# Substitutions in a minibinder against a Spizellomyces glutathione transferase

The surface this minibinder covers on a glutathione transferase from Spizellomyces is mostly loop. A stretch near the target's C-terminus supplies aromatic and polar side chains, and a charged patch lies nearby, where another loop runs into a helix. All structures and outcomes here are computed rather than measured, with each change in binding reflecting how a model rates that variant's interface.

Target sequence: MSEFDKVTLTYFGLQGRAEAIRLLLEDAGIPYDDVRIVDRDQWLELKKDTDRFRFGQMPMVDFNGFCVVQSATIMRFIASRKGYYGDTPQEHVLVDMLADGTEDLQRLYLKAVYSDDAESTTVAFLKNEAPAKLEYFEKILSKANGGAAYFTGPKATFADIFFFDLLDRLTTLHPTILDPFPLLKAFKTRVAERPNIKKYHEANKRPQFVNNPFSTKLGSERIVF

Starting binder, 92 residues: MARTTPPTDDEIEAVLAIGRRFAEALLERAEAEGDDKNARFARRWLRALDRYSGQELADNAAGALHDLIKDPENRPDFTDDDVDAVRAYLYR

The two are predicted to dock like this:
């Protein structure tokens, strides 16, 4: 019985760190149950099952009894089995470099949007730090097939899907952030127009919010979108 | 561990109304005291409530209200009926 015969994703009712996993599952045409936990006490009870939630964290994907945590690990497992990880050892390394670079930029994004002064830190991140990092991604893409396809070549990998997810949320917060980066702008459109990703977005199946729009601690801020 | 029943429109509206009343009272108090951080907190809550609607917004509001109610410093901002409505929303 294949590990993809019954796939269950468990996360909060948010895009968060699960959305790239959803996009990869959708793009690969893998059917899955999307379990969205909205009750904090329900999560605290689930968290006690350390055989399924090994680090006491979500997202978790249950691949027909094989439970995997850590969002990047989950994506790599799917990618290695579904041809989303490159075809040569050199391509595998380039995919990992892009994924790790994407995670670095995502950590800066998360630091900004979850700061106590999130409105000011997010503005600074979007105006200065994110464009400085995106310049490197533009240059890397320009050297990959002239920027006309994906970062490692004509086939998308999980790193392309993961970076797309980050670009999608950056452009939601700052609609013109990609104007200096025409290759990244075209890349974002290219991934969005993939048949299964387009279908997923048009079906309005994704969680509405990237992160919880309501702060739960007085004196802190949240960026709403 | 999926939610067993969807919330009704009345349950959605009740939770969102509690959140709005809380944020409005907090904003008034924070502005009177010169508490810029809590004024911004309240304005962000109100902006979200003004911009969005529906079950996903209420789900997030109920979770946040639940956490706020558990803090004894915030408990006086909520009536027993507020607490009951938030719990009914989350534990149905």

Each step makes a substitution in the running best, initially the starting binder, and is compared with it. Only a substitution that ranks higher is carried forward.

## Step 1: N38->S

What does N38->S, in the binder's helix 2, do? Predicted binding stays about the same. Asparagine hydrogen bonds to the backbone of target G219, whereas the shorter serine makes no lasting contact. That bond appears dispensable, though binder E56 also gains a contact with target F209.

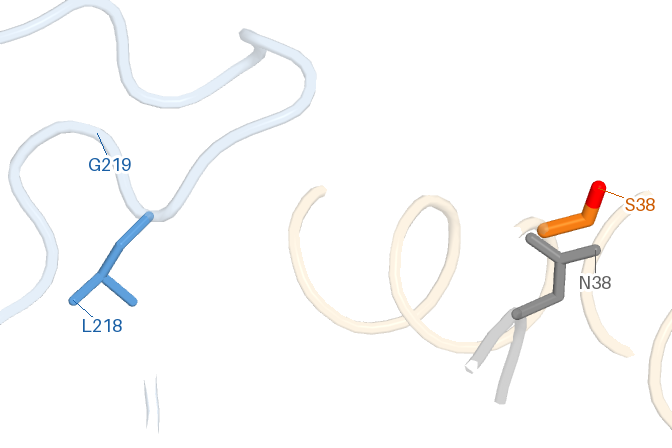
N38->S near target L218 and G219, with the old side chain gray, the new one orange and target residues blue. Only one of the repeated predictions is pictured each time, with dashes for its possible hydrogen bonds; only those that persist from model to model count as bonds in the text.

## Step 2: L26->E

How does L26->E fare in helix 1? It is predicted to be harmless. Leucine only grazes target L218, and glutamate has no stable partner. Elsewhere, binder K37 and R47 gain salt bridges to target D116 and E119, while binder R40 loses its bridge to target E221. These changes may offset one another.

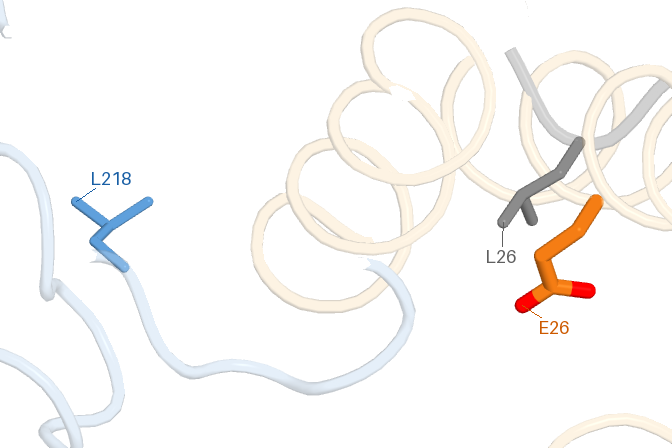
L26->E near target L218.

## Step 3: A64->H

Does A64->H, in helix 3, change the ranking? The variant ranks about level. Histidine rests against target F214, as alanine does, and binder W45 moves its hydrogen bond from the backbone of target S215 to that of F214. There is room for a larger side chain, but this polar ring brings no evident benefit.

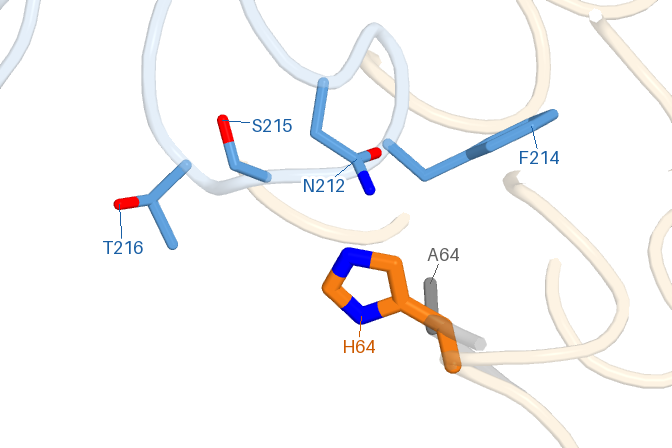
A64->H near target N212, F214, S215 and T216.

## Step 4: R40->H

What follows from R40->H in the binder's helix 2? The modelled interaction holds steady. Arginine lies against target E221 and forms a salt bridge with it. Histidine, usually uncharged, keeps the contact without the bridge, suggesting that this charge pair contributes little.

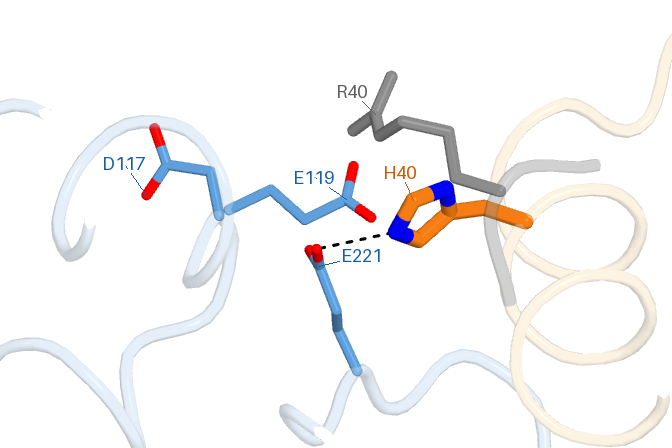
Binder R40->H near target D117, E119 and E221.

## Step 5: R40->Q

How does R40->Q compare at the same binder position? Predicted binding is again essentially unchanged. Neutral glutamine gives up arginine's contact with target E221 altogether. New interactions, including a salt bridge from binder R47 to target E119 and a hydrogen bond from binder H66 to target D39, could be compensating.

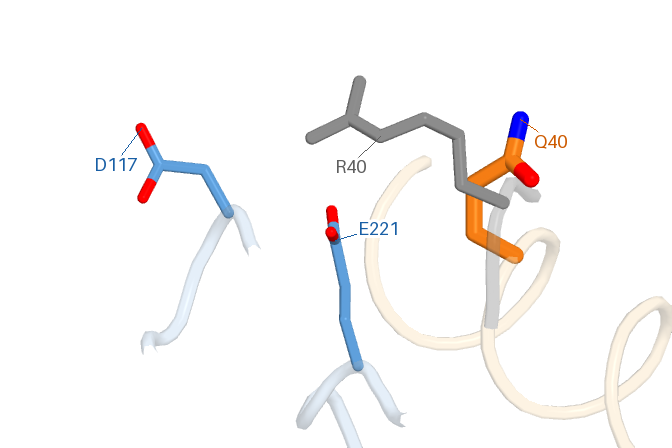
Binder R40->Q near target D117 and E221.

## Step 6: R40->S

And what of R40->S in the binder? This too ranks alongside the running best. Serine loses the link to target E221, with no new contact elsewhere. Together, the replacements suggest that this position needs neither length nor charge, perhaps because an exposed salt bridge competes with water.

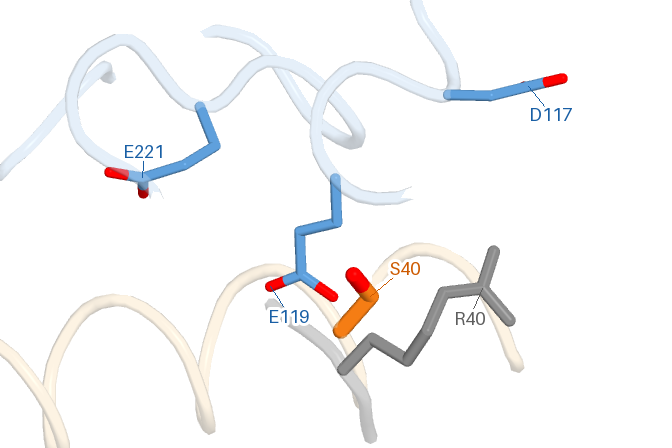
Binder R40->S near target D117, E119 and E221.

## Step 7: D59->T

What is the effect of D59->T in helix 3? It is predicted to be neutral. Aspartate and threonine both sit against target V38, whose nonpolar side chain has no use for a charge. Contacts from binder Y52 to target F225 and from binder N60 to target N212 disappear at no apparent cost.

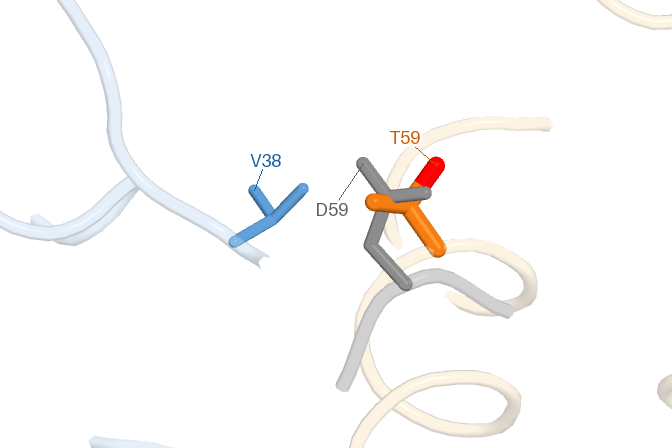
D59->T near target V38.

## Step 8: A2->M

Does A2->M, in the N-terminal loop, matter? The ranking hardly moves. Alanine brushes target Q42, and methionine extends to target R36 as well, but just as lightly. A probably mobile chain end offers little support for burying a larger side chain. The starting binder remains the running best.

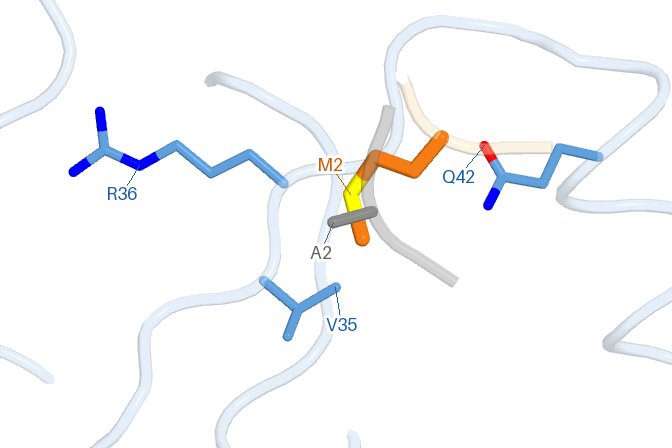
A2->M near target V35, R36 and Q42.

## Step 9: N60->L

What happens with N60->L in helix 3? It is predicted to boost binding and becomes the running best. Asparagine lies against target N212, P213 and F214. Leucine keeps P213 and F214 and exchanges N212 for L14 and F209. These nonpolar neighbours plausibly favor leucine over an amide, which must shed water to be buried.

The pose also shifts, so the gain may not be purely local. Binder R51 takes over the salt bridge to target E221 from binder R40. Binder R44 meets target T216, while binder F41 and W45 release target S215.

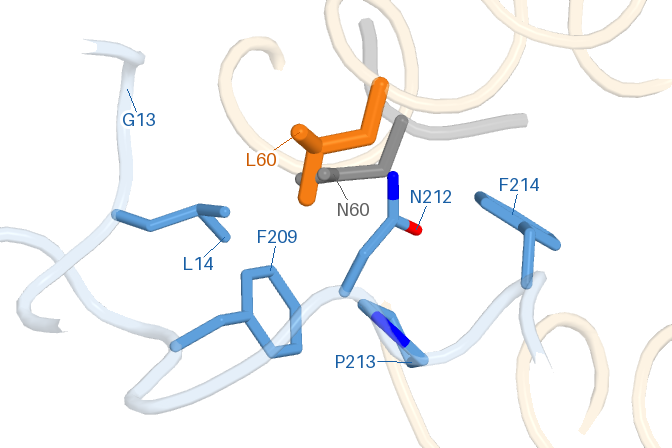
N60->L near target L14, F209, N212, P213 and F214.

## Step 10: A48->G

How does A48->G, in helix 2, fare? It ranks lower than the running best, which now carries L60. Alanine's methyl group nestles against target P213 and F214, and glycine loses both contacts. The likely cost is a gap in the nonpolar interface, perhaps compounded by glycine's tendency to loosen helices.

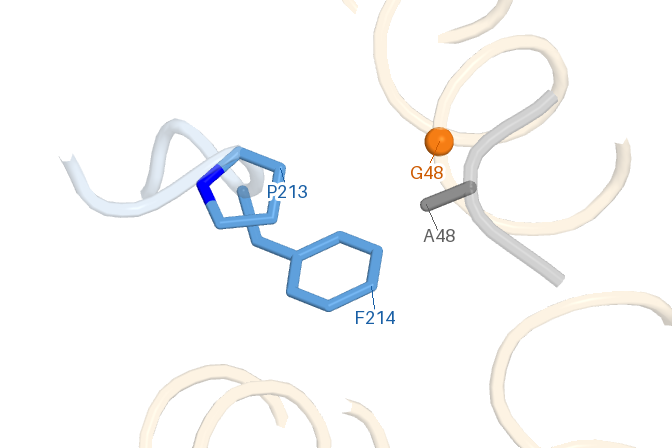
A48->G near target P213 and F214.

## Step 11: L90->Q

What does L90->Q do in helix 4? The modelled interaction gets weaker. Both side chains touch target D39, but neighbouring binder Y91 loses its contact and hydrogen bond with that aspartate. Leucine may help position the tyrosine. New links from binder E56 to target R36 and from binder H66 to target D41 do not appear to compensate.

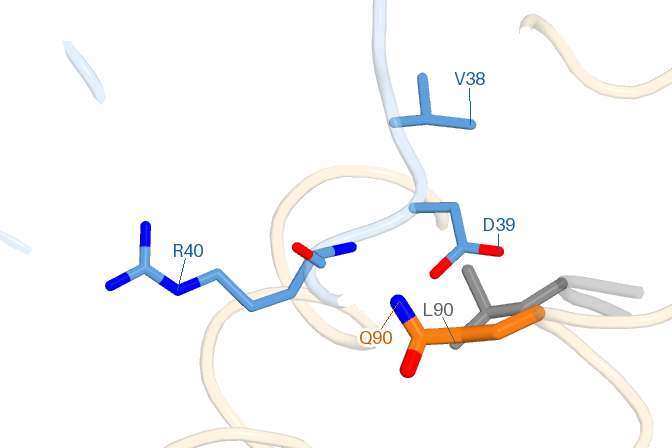
L90->Q near target V38, D39 and R40.

## Step 12: E73->D

Does E73->D, in a binder loop, make a difference? Predicted binding is much as before, and E73 stays. Neither residue engages the target consistently, so shortening the side chain while keeping its charge leaves the interface alone.

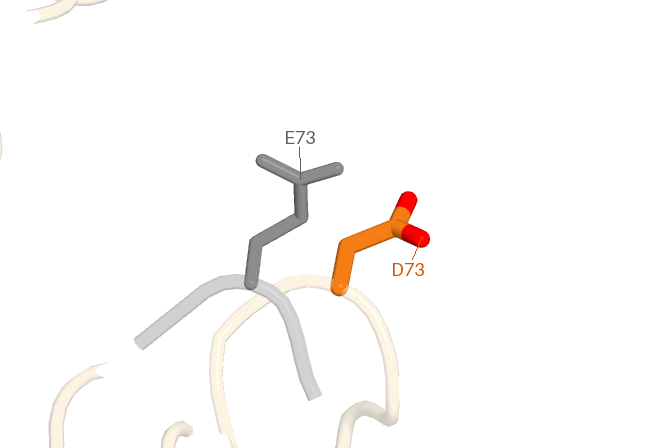
E73->D, with no target residue close enough to be drawn.

## Step 13: E56->L

How does E56->L play out in helix 3? It is predicted to diminish binding sharply. Glutamate rests on target P207 and Q208 and hydrogen bonds to the backbone of Q208, a bond leucine's side chain cannot make. Losing this polar anchor is a plausible cause, but the variant cannot be placed reliably on the target, so its contacts are unknown.

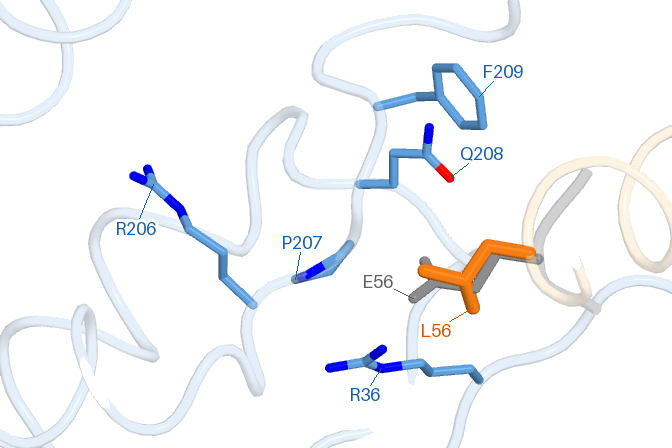
E56->L near target R36, R206, P207, Q208 and F209.

## Step 14: L57->M

What comes of L57->M, also in helix 3? The variant is a poorer predicted binder. Methionine touches target F209 and F214 just as leucine does, yet binder A48 loses target F214, and binder R44 and R51 lose contacts with target T216 and E221. Branched leucine may seat helix 2 better than the more flexible methionine.

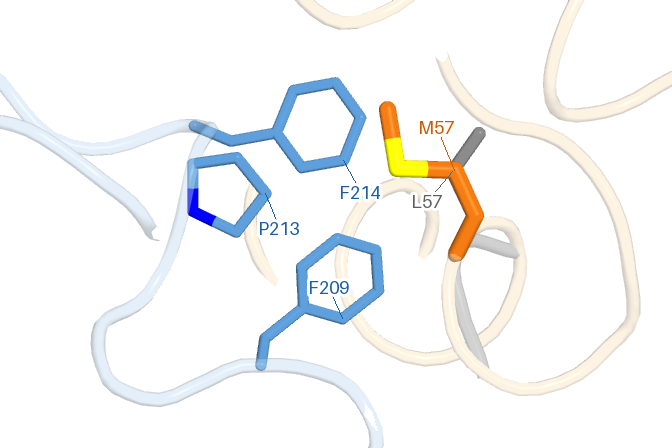
L57->M near target F209, P213 and F214.

## Step 15: Y52->R

What does Y52->R do in the loop between helices 2 and 3? It is predicted to be harmful. Tyrosine lies against target F209 and hydrogen bonds to target E221. Arginine keeps only the F209 contact, forming no salt bridge despite its charge, and binder R51 loses its own bridge to E221. The rigid ring probably positions a polar group in a way arginine cannot copy.

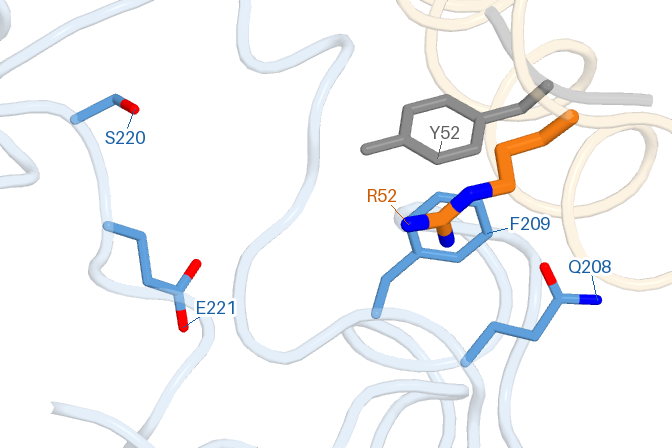
Y52->R near target Q208, F209, S220 and E221.

## Step 16: G63->E

How does G63->E, in helix 3, compare? It ranks far lower. Glycine just skims target V38. Glutamate presses against target D39 and R40 and hydrogen bonds to the latter's backbone, but brings its negative charge close to D39. The pose shifts, and binder R51 and Y52 lose their bonds to target E221. Repulsion, added bulk or both could be responsible.

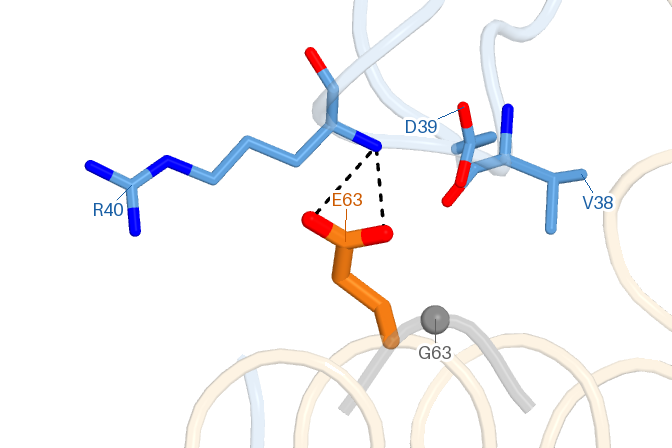
G63->E near target V38, D39 and R40.

## Step 17: A48->K

What is the result of A48->K in helix 2? Predicted binding falls. Lysine stays against target P213 and adds a hydrogen bond to its backbone, but loses alanine's contact with target F214. The bonds from binder R51 and Y52 to target E221 also go. With glycine ranking lower too, this site seems suited to a small nonpolar side chain.

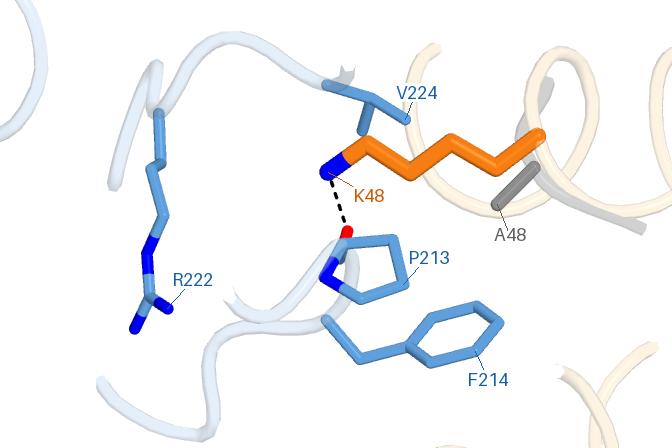
A48->K near target P213, F214, R222 and V224.

## Step 18: A64->M

What does A64->M do in helix 3? The modelled interaction gets stronger, and the substitution is kept. In the running best, alanine no longer makes consistent contact with the target, whereas methionine reaches target F214. Binder R44 also gains a hydrogen bond to the backbone of target S215, and binder Y52 meets target P213, although binder D67 approaches the like-charged target D41.

A flexible, nonpolar chain probably covers the aromatic ring well. Histidine touches F214 without benefit in step 3, but that variant lacks L60, so the comparison is indirect.

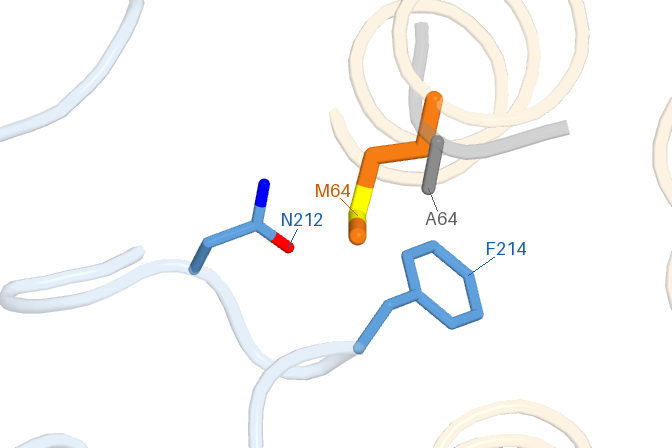
A64->M near target N212 and F214.

## The resulting design

The best design overall carries N60->L/A64->M. It ranks far higher than the starting binder, and its interface is predicted with confidence.

Final binder sequence: MARTTPPTDDEIEAVLAIGRRFAEALLERAEAEGDDKNARFARRWLRALDRYSGQELADLAAGMLHDLIKDPENRPDFTDDDVDAVRAYLYR

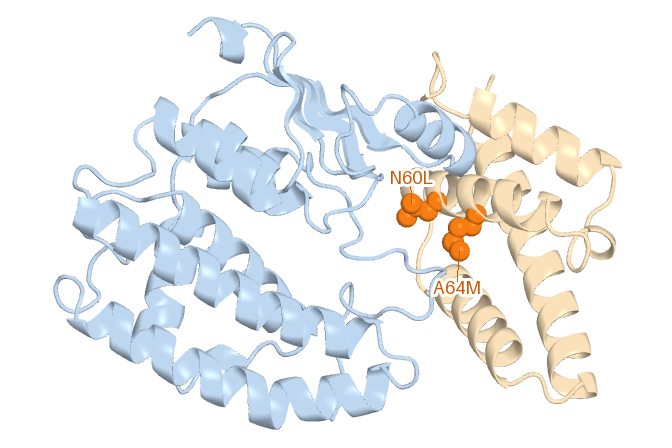
The final complex, with the target pale blue, the binder pale orange and the side chains that differ from the start as orange spheres.

## What this target wants from a binder

The predictions favor nonpolar coverage of target F214 and its neighbours F209, P213 and L14. On the binder, that means leucine at 57 and 60, methionine at 64 and a small alanine at 48. Binder W45, L49 and A61 also touch F214, though their importance is untested.

Around this core, the predictions favor keeping binder E56 for the backbone of target Q208, aromatic Y52 for target F209 and E221, and L90 beside Y91 at target D39. Binder R44, R47 and R51 form salt bridges with E221 in the final model, but none is tested directly. Binder positions 2, 26, 38, 40, 59 and 73 tolerate the substitutions tried.

The changes to avoid, on these predictions, are above all leucine at binder position 56 and glutamate at 63, close to target D39. Glycine or lysine at 48, arginine at 52, methionine at 57 and glutamine at 90 are also disfavored.